Interviewer: The target is an MmpS family membrane protein from Pseudonocardiaceae.

Target sequence: MIKKTLSATVAVAAVAGLAACSNPTGKSWAITYEVTADSTASVTEISYGQSPDRYQDKVSQHKMDGPLGLPWKQDVIVSAGKDASVTATPSGAVTLSCRILLDKTKELAKASSPAPGKPVTCKHTTDS

Starting minibinder: SYFLRQQLKELERDLRDTRFQMRLEMEEMQELQRQFERSQGQNGKERQEIMRKMQETQQKIQRVQQHEQFTEFMIRIVKALL

Structure prediction before any mutation:
């Protein structure tokens, strides 16, 4: 019976498939972005970081064009050691706030717009 | 031992995060299926792009399932060594 070779081949193929990866363990973090406003508001644009492939040591920016309603929330995966970030541009003269959460509960970052009508940015470098 | 307990904590966190990712990918697939249904009778380029994204999402789901199974196996091994 030749079943031993199939098991060995599968294990090697899995390791070989990860050998070209800059994050071969796939270690990543469950991140939630939140954007809110001090009054009823919308945003014209949100840009946020996410790792489309957890086995790559990479974050890509995903851009959403408005109008988007608030409050806004987005769950993503971020590869370990890479930056979680969100930027939102308001539609009007409102003050925006953002948060970055780990595991939906732990606040990693929080910020508010520097002035009404200005974008808000939250950024946090995740643990390796 | 201290080392094995630390490895177990890391594996359990990774399993939780992997299941979180599975939920994200499944929600994405459901949204893509709705977009595909809404695109009936529209131009073929839009439909091709939705299908491409569905294939990519299906491939991610398969990788996440493999990661979940491996992590569950490793947790069992580490627990047996404690």
């Amino acid at each position: 019976m030749i079943k031993k070779t199939l098991s060995a081949t599968v294990a090697v193929a899995a390791v070989a498939g990860l050998a070209a990866c800059s994050n071969p363990t796939g270690k990543s973090w469950a991140i939630t972005y939140e954007v809110t406003a001090d009054s009823t508001a919308s945003v014209t644009e949100i840009s946020y970081g996410q790792s489309p492939d957890r086995y790559q040591d990479k974050v890509s920016q995903h851009k959403m064009d408005g109008p988007l309603g608030l409050p806004w929330k987005q769950d993503v995966i971020v590869s370990a050691g890479k930056d979680a970030s969100v930027t939102a541009t308001p539609s009007g003269a409102v003050t925006l706030s953002c948060r970055i959460l780990l595991d939906k509960t732990k606040e990693l970052a929080k910020a508010s717009s520097p002035a009404p009508g200005k974008p808000v940015t939250c950024k946090h470098t995740t643990d390796s | 031992s201290y080392f094995l307990r630390q490895q177990l904590k890391e594996l359990e966190r990774d399993l939780r995060d992997t299941r979180f990712q599975m939920r994200l990918e499944m929600e994405e697939m459901q949204e893509l299926q709705r977009q595909f249904e809404r695109s009936q009778g529209q131009n073929g380029k839009e439909r091709q792009e939705i299908m491409r994204k569905m294939q990519e999402t299906q491939q991610k789901i398969q990788r996440v399932q493999q990661h979940e199974q491996f992590t569950e196996f490793m947790i069992r091994i580490v627990k047996a060594l404690l």

Every structure and binding outcome here comes from computation, not experiment.

The first edit is R13V, in helix 1. The binder's Arg13 lies against target Trp29 and the like-charged Lys27, and hydrogen-bonds to the backbone of Ser28. What happens with valine?

Designer: The mutant is far less likely to bind, by the model. No reliable bound arrangement emerges, so there are no new contacts to read. Valine probably lacks the reach for this site, and its side chain cannot donate a hydrogen bond.

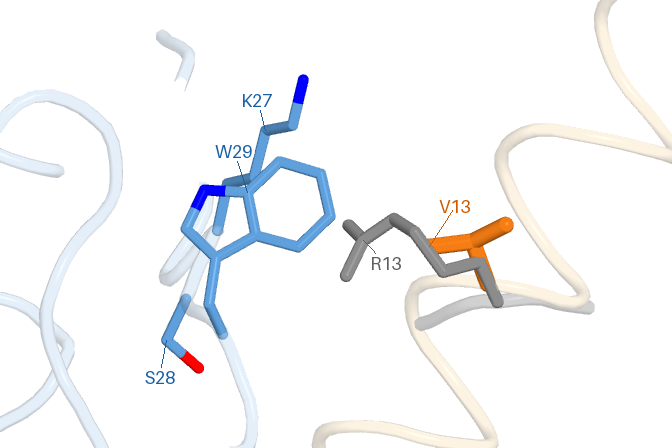
R13V laid onto the earlier pose, with the old side chain gray, the new one orange, and target Lys27, Ser28 and Trp29 blue. Throughout, dashed lines are the polar contacts of just the one model drawn; the text follows the consensus of the predictions, so the two can differ.

Interviewer: Further along helix 1, Leu24 rests on the target strand at Asp75 and Val76. How does L24W fare?

Designer: The calculation strongly disfavors it and cannot settle on a placement for the binder. The rigid indole may be too bulky for the space leucine occupies.

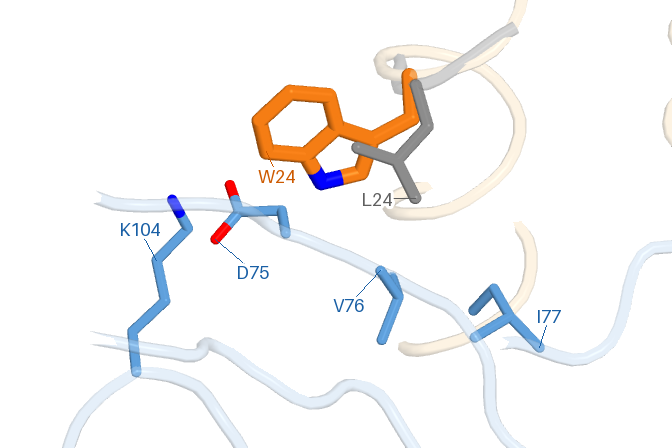
L24W laid onto the earlier pose, beside target Asp75, Val76, Ile77 and Lys104.

Interviewer: What about R13Y, putting a ring where the binder's arginine meets target Lys27, Ser28 and Trp29?

Designer: It is predicted to impair binding severely, again leaving the docking uncertain. Since neither valine nor tyrosine substitutes, the site seems to suit arginine's combination of a long, flexible stem and a hydrogen-bonding tip. The starting design remains the running best.

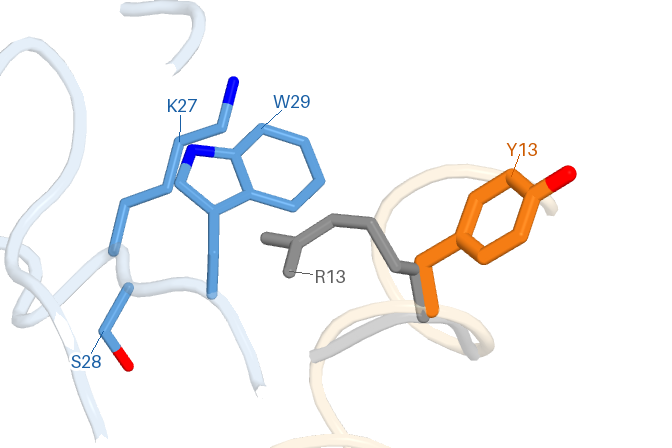
R13Y laid onto the earlier pose, with target Lys27, Ser28 and Trp29.

Interviewer: Q42A changes a binder loop residue with no lasting target contact. What is the result?

Designer: The modelled interaction gets stronger, and this mutant becomes the running best. Ala42 has no lasting contact either, so the interface does not explain the gain.

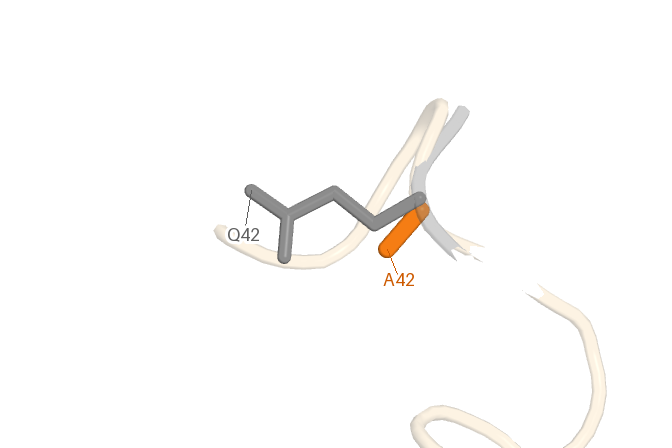
Q42A with the old binder laid onto the new pose and no target residue near enough to draw.

Interviewer: In helix 1, Asp17 sits near another negative charge, the target's Asp103. What does D17S do?

Designer: It is predicted to improve binding, and joins Q42A in the running best. Ser17 hydrogen-bonds to the backbone of target Ser28. Relief of charge repulsion is a likely reason, though the new bond may contribute.

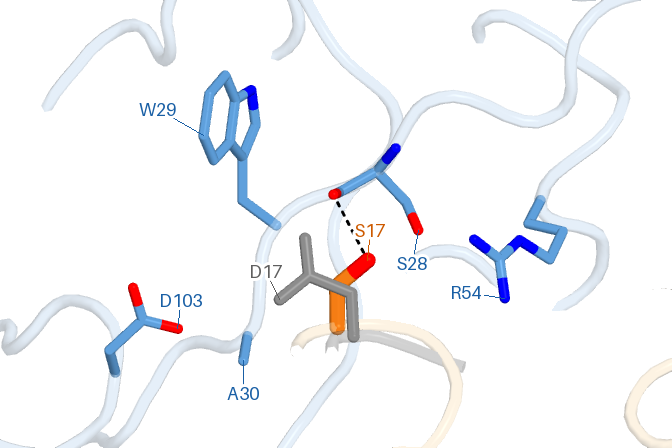
D17S among target Ser28, Trp29, Ala30, Arg54 and Asp103.

Interviewer: A turn along, the binder's Gln21 hydrogen-bonds to target Arg54 and leans on Ile77. And Q21E?

Designer: The calculation disfavors it. Glu21 forms a salt bridge with Arg54 and still touches Ile77, but the binder's His67 stops packing against target Tyr55. That loss, or the cost of stripping water from a charge beside isoleucine, may outweigh the ion pair.

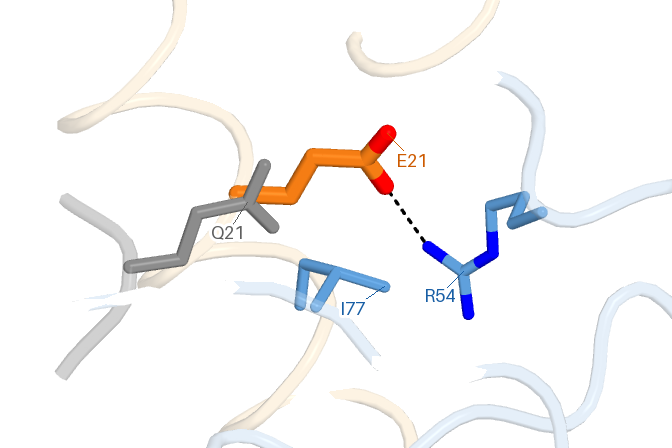
Q21E beside target Arg54 and Ile77.

Interviewer: That His67, in helix 2, lies against target Arg54 and Tyr55 and hydrogen-bonds to the tyrosine. What follows from H67L?

Designer: The modelled interaction gets much weaker. Leu67 only grazes those residues, and the salt bridges from binder Glu10 to target Lys27 and from binder Asp14 to target Arg54 disappear. Histidine's flat, polar ring probably steadies the binder against this loop in a way leucine cannot.

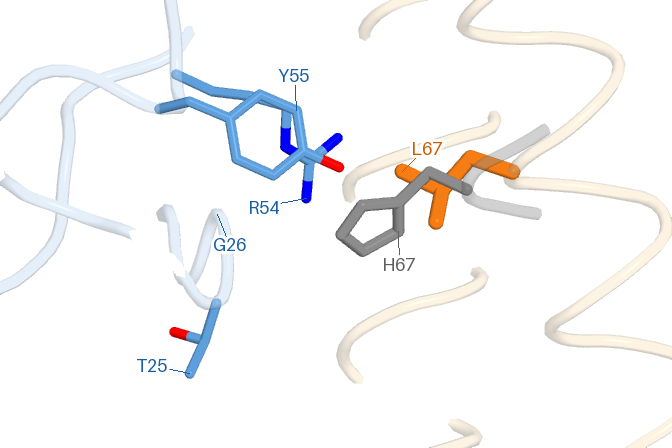
H67L with target Thr25, Gly26, Arg54 and Tyr55.

Interviewer: E10D changes the helix 1 glutamate that pairs with target Lys27. How does aspartate compare?

Designer: By the model, this mutant is less likely to bind. Asp10 hardly reaches Lys27, although binder Phe20 picks up contact with target Val76. The charge is the same, so the likely cause is a side chain one carbon shorter.

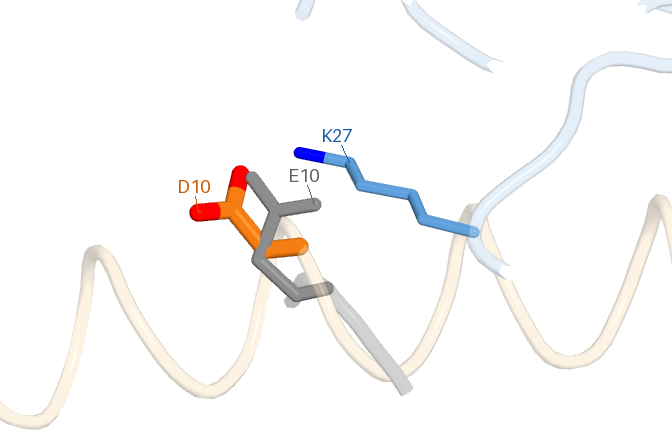
E10D next to target Lys27.

Interviewer: Asp14, also in helix 1, forms a salt bridge with target Arg54. What comes of D14Y?

Designer: It is heavily disfavored by the calculation. Tyr14 lies against Arg54 and hydrogen-bonds to target Tyr55, but the binder shifts. Its Ser17 trades the Ser28 backbone for Arg54, and its His67 loses packing against Arg54. The ring's contacts apparently cannot make up for the lost charge pair and altered seating.

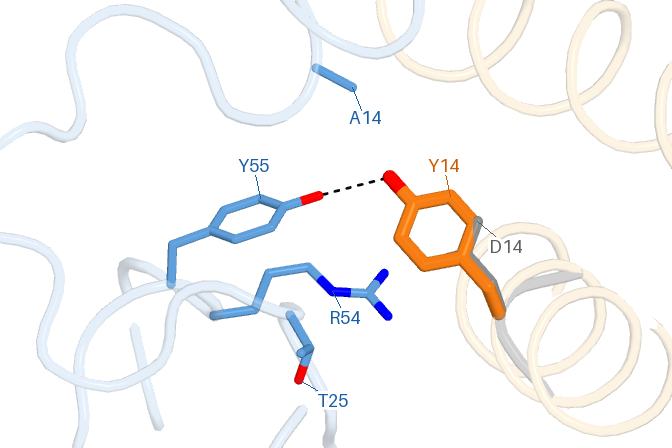
D14Y with the old binder laid onto the new pose, near target Thr25, Arg54 and Tyr55.

Interviewer: The running best still carries Q42A and D17S. What if S17V replaces the serine bonded to the target's Ser28 backbone?

Designer: The mutant is more likely to bind, by the model, and becomes the running best. Val17 nestles against target Ser28 and Trp29. Binder Glu10 loses its salt bridge to target Lys27, while binder Arg13 no longer holds its charge close to that lysine. Both serine and valine remove the original negative charge, but compact nonpolar packing seems to suit this strand better than a hydrogen bond.

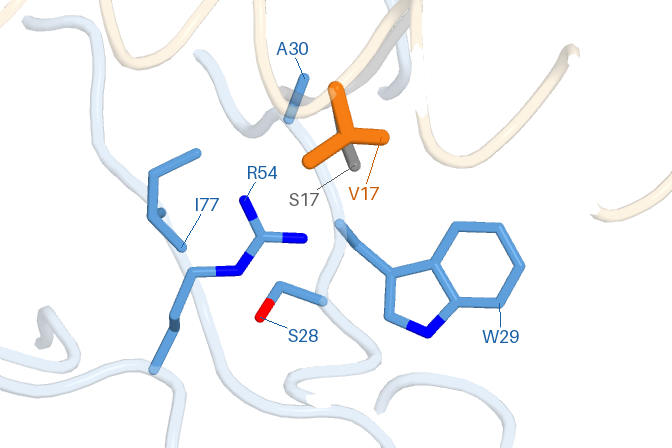
S17V among target Ser28, Trp29, Ala30, Arg54 and Ile77.

Interviewer: In helix 2, Lys60 hydrogen-bonds to the backbone of target Pro52. What does K60R change?

Designer: Predicted binding stays about level, so the running best keeps lysine. The binder shifts and Arg60 only brushes Pro52, which suggests that this hydrogen bond is not essential.

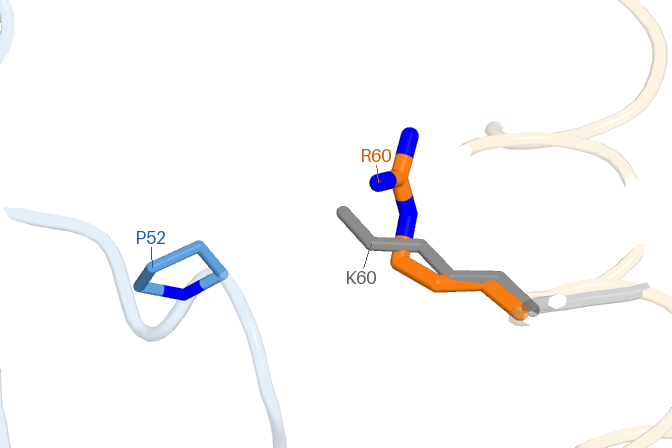
K60R with the old binder laid onto the new pose, beside target Pro52.

Interviewer: Back at the salt bridge between binder Asp14 and target Arg54, how does D14E do?

Designer: The modelled interaction gets weaker. Glu14 keeps the bridge, but neighboring Arg13 loses its packing against target Lys27 and its bond to the Ser28 backbone. Accommodating the longer acid may ease this part of the helix away from the target.

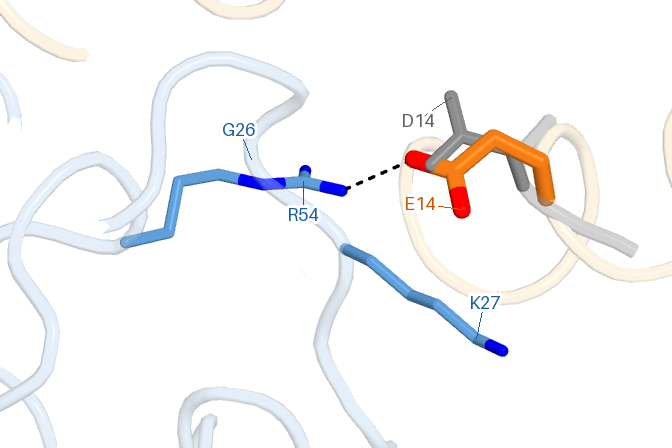
D14E with target Gly26, Lys27 and Arg54.

Interviewer: Phe20, in helix 1, sits against target Ala30, Asp75, Ile77 and Lys104. What is the prediction for F20I?

Designer: It is predicted to impair binding greatly. Ile20 keeps only Ala30 and Asp75, and the binder moves. Its Arg16 and Arg23 gain salt bridges to target Asp103 and Asp75, respectively, and its Val17 reaches Ile77. However, its Leu24 leaves Asp75 and Val76, and its His67 loses the bond to target Tyr55. The broad phenyl ring probably seats the helix across these strands, a role the added ion pairs do not fill.

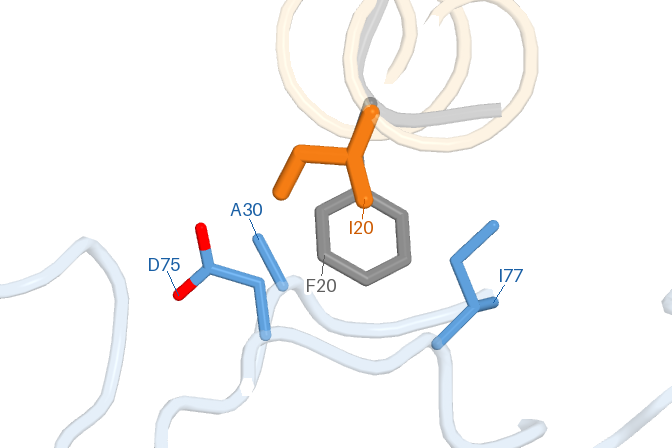
F20I with the old binder laid onto the new pose, near target Ala30, Asp75 and Ile77.

Interviewer: D14Y comes up again, now alongside Val17, with the binder's Asp14 still paired to target Arg54. What happens in this setting?

Designer: The calculation disfavors it, though less sharply than before. Tyr14 touches target Ala8 and Arg54 and hydrogen-bonds to Tyr55. As the binder shifts, its Val17 leaves target Trp29, and its Arg13 loses the Ser28 bond and brings its charge near Lys27. Together with D14E, this suggests that both aspartate's charge and its short length matter.

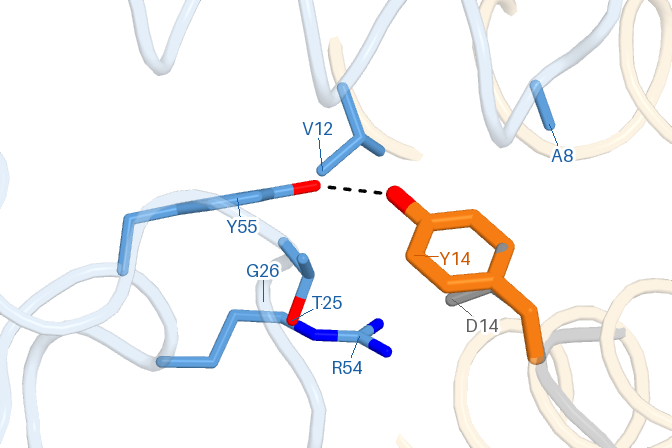
D14Y with the old binder laid onto the new pose, near target Ala8, Arg54 and Tyr55.

Interviewer: L24G puts glycine where the binder's leucine meets target Asp75 and Val76. How does that turn out?

Designer: Binding becomes far less likely, by the model. Gly24 makes no lasting contact, and the binder slips. Its Val17 loses target Trp29, its Phe20 trades Ile77 for Val76, its Lys60 releases Pro52, and its Glu27 approaches the like-charged Asp75. Lost packing is the probable cause, and glycine may also loosen the helix.

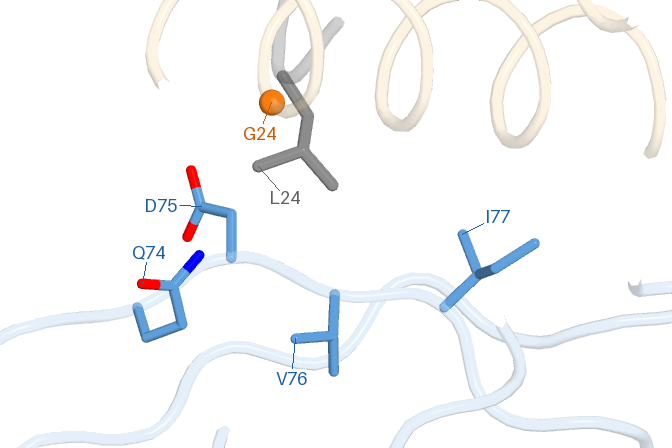
L24G beside target Gln74, Asp75, Val76 and Ile77.

Interviewer: And L24F, at that same leucine facing target Asp75 and Val76?

Designer: The modelled interaction weakens. Phe24 keeps those contacts and adds target Ile77, but binder Lys60 loses its bond to the target's Pro52 backbone. Given K60R, that loss alone is a doubtful explanation. With glycine and tryptophan both strongly disfavored, the likelier reading is that leucine's size and shape fit best.

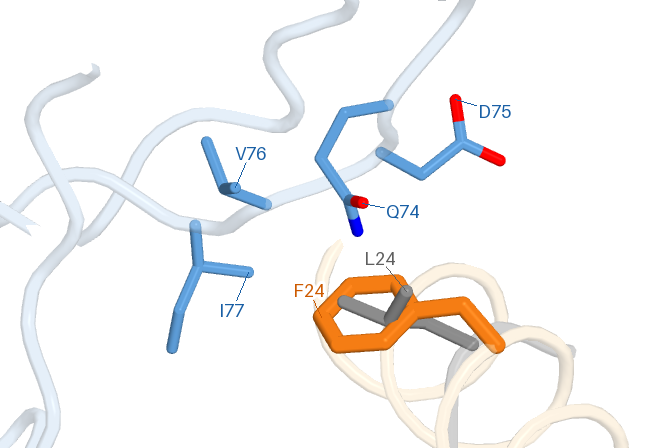
L24F beside target Gln74, Asp75, Val76 and Ile77.

Interviewer: Which design is the best overall?

Designer: The one carrying Q42A and D17V, the latter reached through serine. The calculation strongly favors it over the start, and its interface is predicted with confidence.

Final sequence: SYFLRQQLKELERDLRVTRFQMRLEMEEMQELQRQFERSQGANGKERQEIMRKMQETQQKIQRVQQHEQFTEFMIRIVKALL

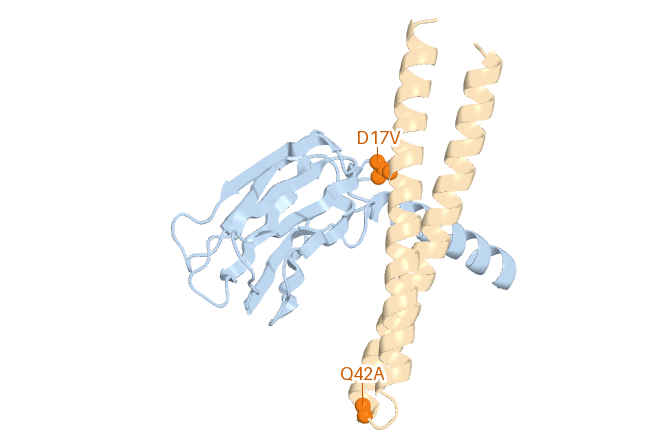
The final complex, with the target pale blue, the binder pale orange, and side chains that differ from the start as orange spheres.

Interviewer: What does this target want from a binder?

Designer: The predictions favor a helix fitted closely across the target's strands. On the binder, that means long, polar Arg13 against target Lys27 to Trp29, compact, uncharged Val17 against Ser28 and Trp29, aromatic Phe20 spanning Ala30, Asp75, Ile77 and Lys104, and medium-sized, nonpolar Leu24 against Asp75 and Val76.

At the target loop from Pro52 to Tyr55, they favor polar partners. Binder Asp14 pairs with target Arg54, which also hydrogen-bonds to the binder's neutral Thr18 and Gln21. From helix 2, His67 packs against and bonds to target Tyr55, and Arg63 pairs with target Asp53, though no edit tests that pair or Thr18. Binder position 60 accepts lysine or arginine. Glutamate is favored over aspartate at position 10, although its salt bridge is absent from the final model.

The predictions argue against an acid at binder position 17 or 21, a longer or aromatic residue at 14, glycine or a ring at 24, and giving up Arg13, Phe20 or His67. They tend not to reward a new contact that costs the binder its fit elsewhere.